Substitutions in an antibody Fv against a Dyadobacter helix-hairpin-helix protein

The target is a helix-hairpin-helix domain-containing protein from Dyadobacter: MEDLKIIEGIGPKIEELLNREGIHTIEQLADTSIIRLAAVLKKAGPRFQIQNPTSWPKQALLAKEQKWDELDQLKKLIISGKES

The starting antibody Fv, numbered sequentially along each chain, is: VH: QVQLVESGGGVVRPGRSLRLSCAASGFTLSQYDLNWVRQAPGKGLEWVAYILNDGVVIYYRDSVKGRFTISRDDSKNTLYLQMNSLRTEDTAVYYCARGWFYYYGGGFYFNPNAVWGLGTTVTVSS VL: DIVMTQSPLSLSVTPGEPASISCRSSQSLQFSDGGSALDWYLQKPGHSPQLLIYLGSNRASGVPDRFSGSGSGTEYTLKISRVEAEDVGVYYCMQRFTNLYTFGQGTKLEIK

Structure prediction before any mutation:
């Protein structure tokens, strides 16, 4: 699956950044460490450094395993943490 | 002063359970990711489990998956490790350690300031 | 899992002499920006581990400048320019390139 935008927090610009770094698929994202994702965002500049990639590999793992209900629940937790 | 202190270790028979606690002082635990690392007698360090500051993103080493549960109670500034179905190979000193990330103002930052606890001993023997 | 292999597993050093410890990984730990997901720890006898070097070459706070880290790809080195008595202990490399963190087996440093 090559649509990274199914991940909460990944829009078109972030997808482009990840694609340039060789991360094209949900499976690849699931195997990508948080520290590597942080390095990608840092390299892209200050406006991207404030992004929080820490849930992206776990979301990708749930999507890879087709655990859609668990993914939806995780997304709700992420959104409510941002809103509080 | 910044400190982590583990407790809950002891001597138990195989198949039993223990719950380890790691109390933080001098800093707000909810701003950090956290780890459990263990060291068997006379052996090297072995990472056990990781929990992010959200309490939801969790990773385990394969040998403890399904038996151990990492959790955090940020209102008590405390990290936990619930260890079920203990085996003799789980015998070790268990350390908690502050992770590598720091959360501030909705942002996420690298934290180079390592903090390790003093360790608590778990012995699993018949 | 990424396997971390340290060499030597022990060494005995005369005070004031240099020491070098290597760490090899089963796959590259290097990010696209040139940084490396490789840390070094020292565990002194009877103590918990302490961070020496993070992300390949950065010294942690309070670590003397006689300690340096270098390397790239799959090969990394911790150097101590002049070993002191307080440097005795076991040195570990650790990778953070994946979310399943792994340590090397350790290198014991002793004073002759």
């Amino acid at each position: 699956m090559e649509d990274l935008k199914i991940i909460e927090g990944i829009g078109p610009k972030i997808e482009e950044l990840l694609n340039r770094e060789g991360i094209h698929t949900i499976e690849q994202l699931a195997d990508t460490s948080i520290i590597r994702l942080a390095a990608v965002l840092k390299k892209a500049g200050p406006r991207f450094q404030i992004q929080n990639p820490t849930s992206w590999p776990k979301q990708a793992l749930l999507a890879k395993e087709q655990k859609w209900d668990e993914l939806d629940q995780l997304k709700k937790l992420i959104i409510s943490g941002k809103e509080s | 002063q910044v400190q982590l202190v583990e407790s809950g270790g002891g001597v138990v028979r195989p198949g039993r359970s223990l719950r380890l606690s790691c109390a933080a002082s001098g800093f707000t635990l909810s701003q950090y990711d956290l780890n459990w690392v263990r060291q068997a007698p006379g052996k090297g360090l072995e990472w056990v489990a990781y929990i992010l500051n959200d309490g939801v993103v969790i990773y385990y080493r394969d040998s403890v998956k399904g038996r151990f549960t990492i959790s955090r109670d940020d209102s008590k500034n405390t990290l936990y490790l619930q260890m079920n179905s203990l085996r003799t190979e789980d015998t070790a000193v268990y350390y908690c350690a502050r992770g590598w990330f720091y959360y501030y103002g909705g942002g996420f930052y690298f934290n180079p300031n390592a903090v390790w606890g003093l360790g608590t001993t778990v012995t699993v023997s018949s | 899992d990424i396997v971390m292999t340290q060499s030597p597993l022990s060494l005995s050093v005369t005070p004031g002499e240099p020491a070098s410890i290597s760490c090899r990984s089963s796959q590259s730990l290097q990010f696209s920006d040139g940084g490396s997901a490789l840390d070094w720890y020292l565990q002194k006898p009877g103590h918990s581990p302490q961070l020496l070097i993070y992300l390949g070459s950065n010294r942690a706070s309070g670590v003397p400048d006689r300690f340096s880290g270098s390397g790239s790809g799959t090969e990394y080195t911790l150097k101590i320019s002049r070993v002191e008595a307080e440097d005795v202990g076991v040195y570990y490399c650790m990778q953070r390139f994946t979310n399943l963190y792994t340590f090397g087996q350790g290198t014991k440093l002793e004073i002759k």

Every structure and outcome here is a computer prediction, unconfirmed by experiment.

Q: Heavy-chain Tyr103, in CDR-H3, only grazes the target's Asn52 and Thr54. Is Y103A likely to make the binder stickier?

A: No, likely less sticky, so the starting sequence remains the working design. The mutant cannot be placed reliably on the target. Such faint contacts hardly explain this, though the ring may help shape the loop.

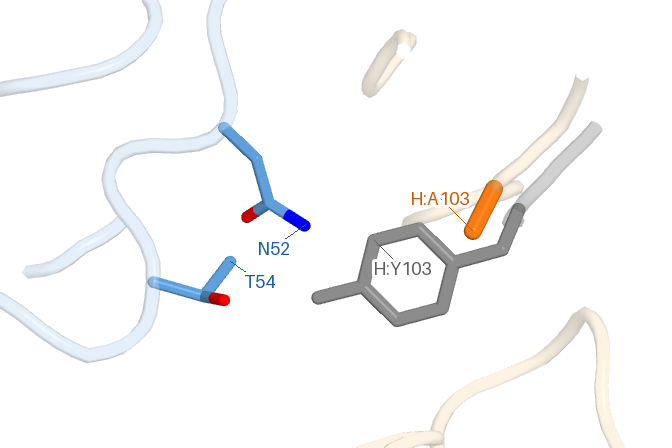
Heavy-chain Y103A, with the old side chain gray, the new one orange and the target's Asn52 and Thr54 blue. Only one of the repeated predictions is pictured each time, with dashes for its possible hydrogen bonds; the discussion ignores those that don't recur across predictions.

Q: Light-chain Phe31, in CDR-L1, rests against the target's Ile35, Arg36 and Ala39. In the model, does F31E tighten or loosen the complex?

A: It loosens the modelled complex, and no dependable binding arrangement emerges. A charged carboxylate probably suits this largely nonpolar stretch of helix poorly, despite the nearby arginine.

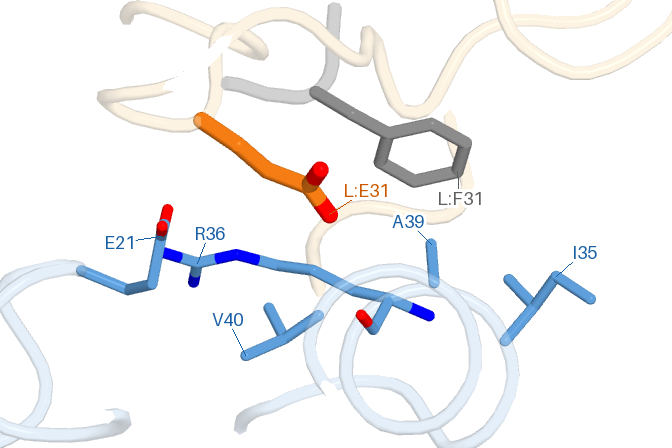
Light-chain F31E with the target's Glu21, Ile35, Arg36 and Ala39.

Q: Heavy-chain Phe108, in CDR-H3, nestles among the target's Ile34, Ala38, Asn52, Pro53 and Thr54. Does binding get worse or better with F108M?

A: Worse, most likely, and the mutant's position on the target is uncertain. Methionine is also hydrophobic, but its flexible chain may not replace a flat ring spanning helix and loop.

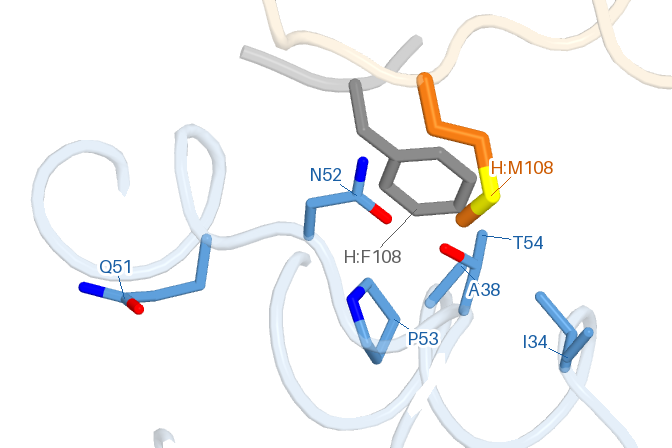
Heavy-chain F108M with the target's Ile34, Ala38, Asn52, Pro53 and Thr54.

Q: Heavy-chain Phe101 lies against the target's Ile34 and Ile35. Light-chain Asn99 touches the target's Ser33 and hydrogen-bonds to its Ile34 backbone. What is expected when these CDR3 residues receive F101E and N99S together?

A: Binding is likely impaired relative to the working design, and no trustworthy complex forms. Charge beside the isoleucines or a lost hydrogen bond could be responsible, but the effects cannot be separated.

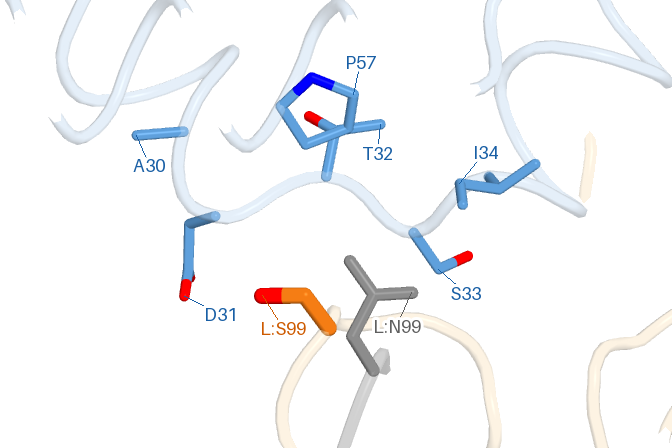
Light-chain N99S with the target's Ala30, Asp31, Ser33 and Ile34.

Q: If Y103N replaces heavy-chain Tyr103, which brushes the target's Asn52 and Thr54, does the binder hold on any differently?

A: Yes, it is predicted to lose hold, with no clear placement. A small polar amide apparently cannot stand in for the large ring.

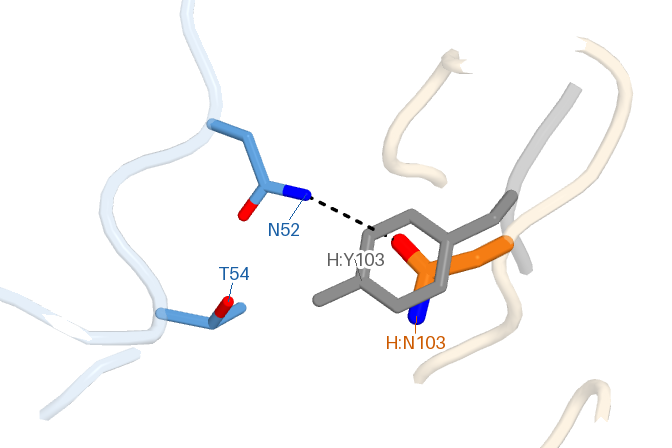
Heavy-chain Y103N beside the target's Asn52 and Thr54.

Q: Heavy-chain F108T removes the ring lying between the target's Ile34 and Ala38 and its Asn52 to Thr54 loop. Keep or toss?

A: Toss; predicted binding worsens, and the binding geometry is unresolved. Threonine is short and partly polar. Alongside the methionine result, this suggests that the site needs aromatic bulk.

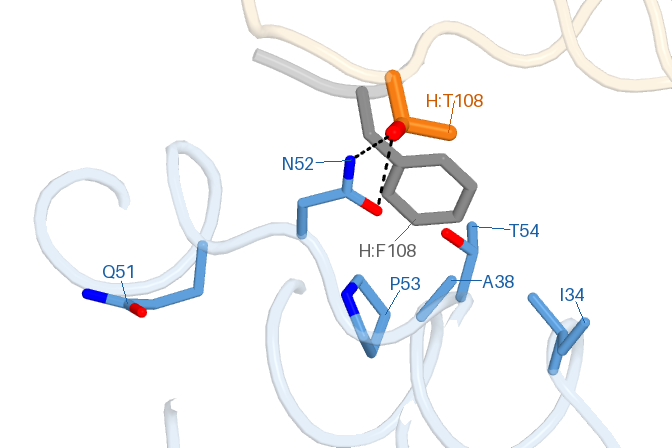
Heavy-chain F108T among the target's Ile34, Ala38, Asn52, Pro53 and Thr54.

Q: Light-chain Arg96, in CDR-L3, makes only glancing contact with the target's Ser33 and Ile35. Is R96H likely to make the binder stickier?

A: No, likely unchanged, so Arg96 stays. His96 hydrogen-bonds through its backbone to Ser33 and leans on Ile35, where heavy-chain Trp100 takes over from Phe110. These changes may roughly cancel.

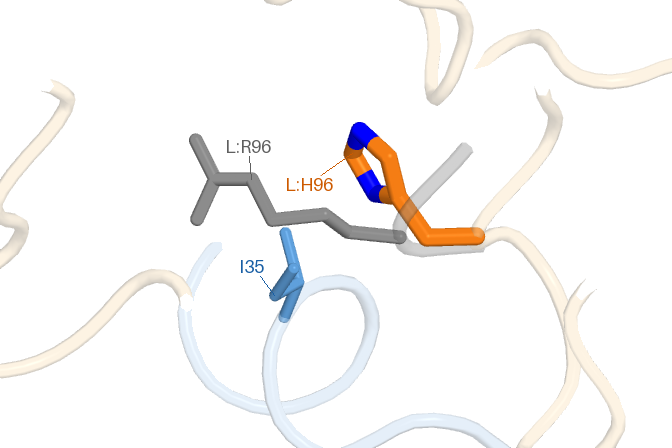
Light-chain R96H beside the target's Ile35.

Q: Heavy-chain Tyr103 skims the target's Asn52 and Thr54, while light-chain Ser32, in CDR-L1, hydrogen-bonds to its Glu21. Do Y103D and S32G together tighten or loosen the complex?

A: They loosen the computed complex, leaving its arrangement in doubt. Earlier mutants suggest that losing the tyrosine could suffice, so the cost of removing the serine hydroxyl is unknown.

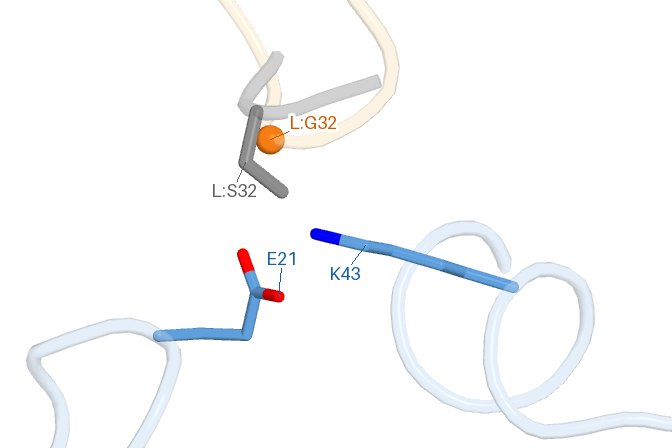
Light-chain S32G with the target's Glu21 and Lys43.

Q: Heavy-chain Leu52, in CDR-H2, touches the target's Thr54, and light-chain Ser32 hydrogen-bonds to its Glu21. Does binding get worse or better with L52I plus S32T?

A: Most likely neither, and the pair is not adopted. Ile52 still meets Thr54, while Thr32 hydrogen-bonds to the target's Arg36 and Glu21 backbone. Packing elsewhere is gained at the target's Ile35 and lost at Lys58 and Ala39, plausibly an even trade.

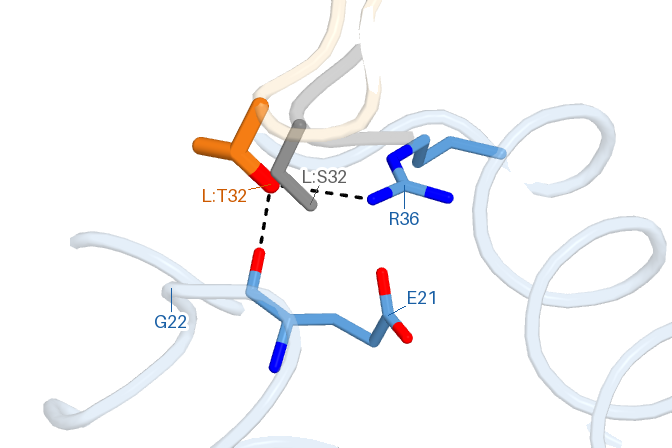
Light-chain S32T, with the old binder overlaid on the new pose, near the target's Glu21 and Arg36.

Q: Light-chain Phe31 covers the target's Ile35, Arg36 and Ala39. What is the expected binding outcome of F31L?

A: Likely improved, and this mutant becomes the working design. Leu31 retains Ile35 and Arg36, while light-chain Asp33 picks up Ala39. Heavy-chain Leu52 and Tyr103 gain contacts as Phe108 and Phe110 lose some. A smaller side chain that remains hydrophobic may let the loops settle better.

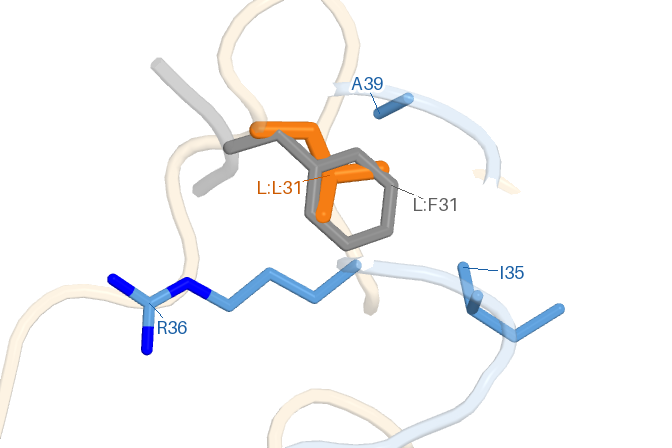
Light-chain F31L against the target's Ile35, Arg36 and Ala39.

Q: Light-chain Arg96 now rests on the target's Ile35 and hydrogen-bonds through its own backbone to the target's Ser33. If we swap in R96Q, does the binder hold on any differently?

A: Yes, it is predicted to hold on better, and the substitution is kept. Gln96 makes the same contacts, so they do not explain the gain. Elsewhere, heavy-chain Phe101 reaches the target's Ala38, heavy-chain Phe108 regains Asn52 and light-chain Leu31 reaches Ala39, while heavy-chain Leu52 and Tyr103 surrender their recent gains. A shorter, neutral residue may permit this repacking.

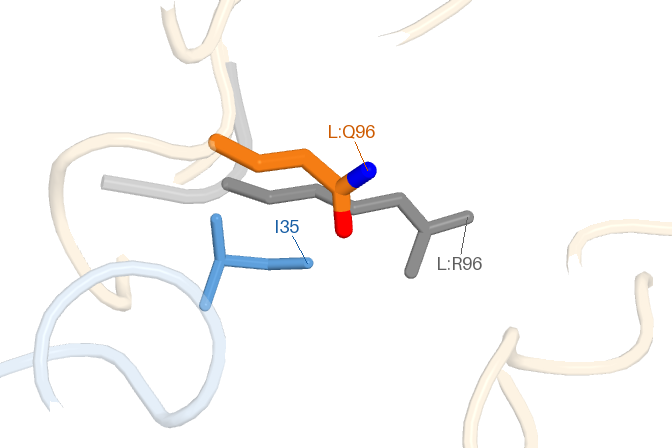
Light-chain R96Q next to the target's Ile35.

Q: Heavy-chain F101Y adds a hydroxyl to the ring contacting the target's Ile34, Ile35 and Ala38. Keep or toss?

A: Either; predicted binding is about the same, and the working design retains Phe101. Tyrosine loses Ala38 but preserves the isoleucine contacts, which are probably the ring's main contribution.

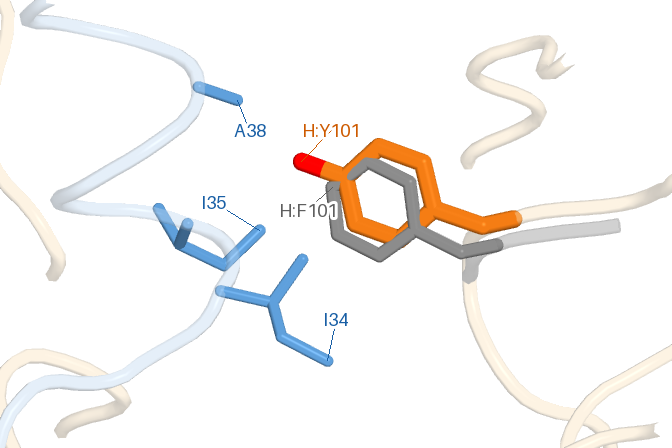
Heavy-chain F101Y with the target's Ile34, Ile35 and Ala38.

Q: Heavy-chain Val57, in CDR-H2, leans on the target's Lys58, whereas heavy-chain Gly107, in CDR-H3, has no consistent target contact. Are V57I and G107R together likely to make the binder stickier?

A: Yes, likely stickier, and both enter the working design. Ile57 keeps Lys58 and reaches the target's Leu74, although heavy-chain Phe101 loses Ala38. Arg107 finds no lasting partner on the target. Added hydrophobic reach is a plausible explanation, but neither substitution is tested alone.

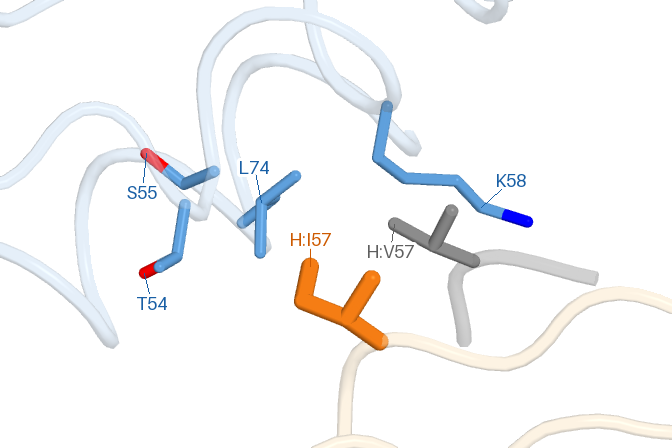
Heavy-chain V57I with the target's Thr54, Ser55, Lys58 and Leu74.

Q: Heavy-chain Tyr103 now sits against the target's Thr54. Does Y103H tighten or loosen the complex?

A: It loosens the modelled complex. His103 does not reliably engage the target, and the backbone of heavy-chain Ile58 loses its hydrogen bond to the target's Lys58. A new salt bridge from light-chain Asp33 to the target's Lys42 does not compensate. Histidine's ring may be too small or too polar.

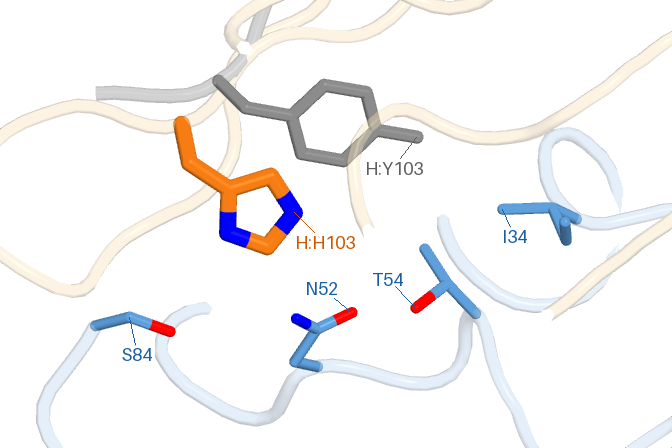
Heavy-chain Y103H with the target's Ile34, Asn52 and Thr54.

Q: Light-chain Phe97, in CDR-L3, lies against the target's Arg36 and uses its backbone to hydrogen-bond with the target's Ser33. Does binding get worse or better with F97M?

A: Most likely neither, so Phe97 stays. Methionine preserves these interactions, probably because the backbone bonds need no ring. New CDR-L1 contacts with the target's Lys42 and Lys43 bring no evident benefit.

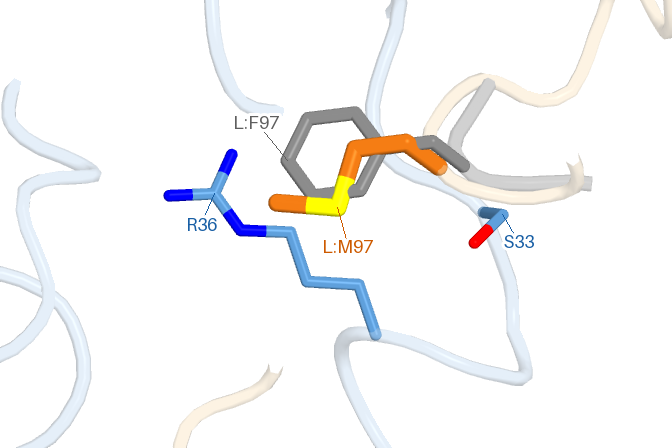
Light-chain F97M beside the target's Ser33 and Arg36.

Q: Light-chain Leu31 contacts the target's Ile35, Arg36 and Ala39. What is the expected binding outcome of L31D?

A: Likely greatly impaired relative to the working design. Asp31 gives up that packing and lies near the target's negatively charged Glu21. Other contacts shift too, with losses at the target's Val40, Thr54 and Lys58. Lost hydrophobic contact and charge repulsion probably combine, consistent with the earlier glutamate mutant.

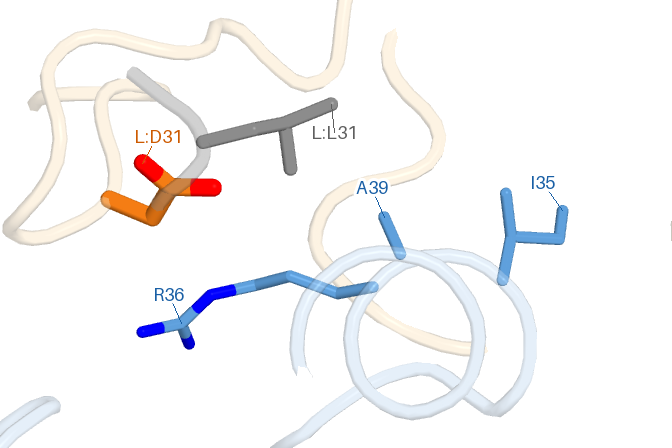
Light-chain L31D with the target's Ile35, Arg36 and Ala39.

The best design carries heavy-chain V57I and G107R with light-chain F31L and R96Q, and is predicted to bind far better than the start: VH: QVQLVESGGGVVRPGRSLRLSCAASGFTLSQYDLNWVRQAPGKGLEWVAYILNDGVIIYYRDSVKGRFTISRDDSKNTLYLQMNSLRTEDTAVYYCARGWFYYYGGRFYFNPNAVWGLGTTVTVSS VL: DIVMTQSPLSLSVTPGEPASISCRSSQSLQLSDGGSALDWYLQKPGHSPQLLIYLGSNRASGVPDRFSGSGSGTEYTLKISRVEAEDVGVYYCMQQFTNLYTFGQGTKLEIK

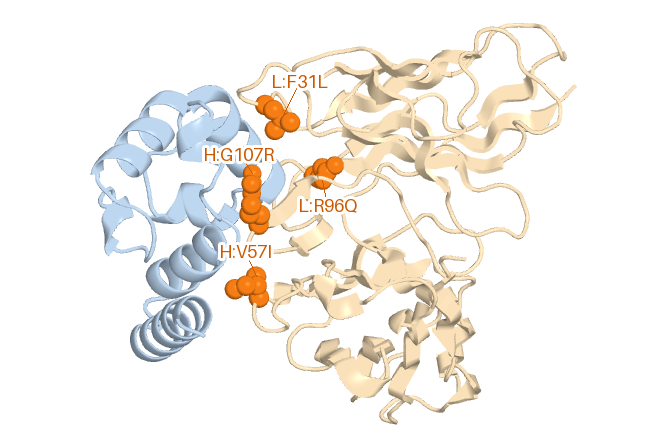
The final complex, with the target pale blue, the binder pale orange and the substituted side chains as orange spheres.

The predictions favor hydrophobic cover for the target's helix from Ile34 to Ala39 and its loop from Asn52 to Thr54. On the heavy chain, that means phenylalanine at 108, phenylalanine or tyrosine at 101, and tyrosine at 103 despite its modest contacts. Isoleucine at 57 extends the interface to the target's Leu74 and is favored in combination with arginine at 107.

On the light chain, they favor leucine at 31 and neutral glutamine at 96. Positions 96, 97 and 99 hydrogen-bond to the target's Ala30 to Ser33 stretch, largely through backbone atoms, and 97 accepts phenylalanine or methionine. A small hydroxyl-bearing residue at 32 suits the target's Glu21.

The predictions argue against acidic residues at light-chain 31 and against smaller replacements for the rings at heavy-chain 103 and 108. Glutamate at heavy-chain 101 is also suspect, although it appears only in a double mutant.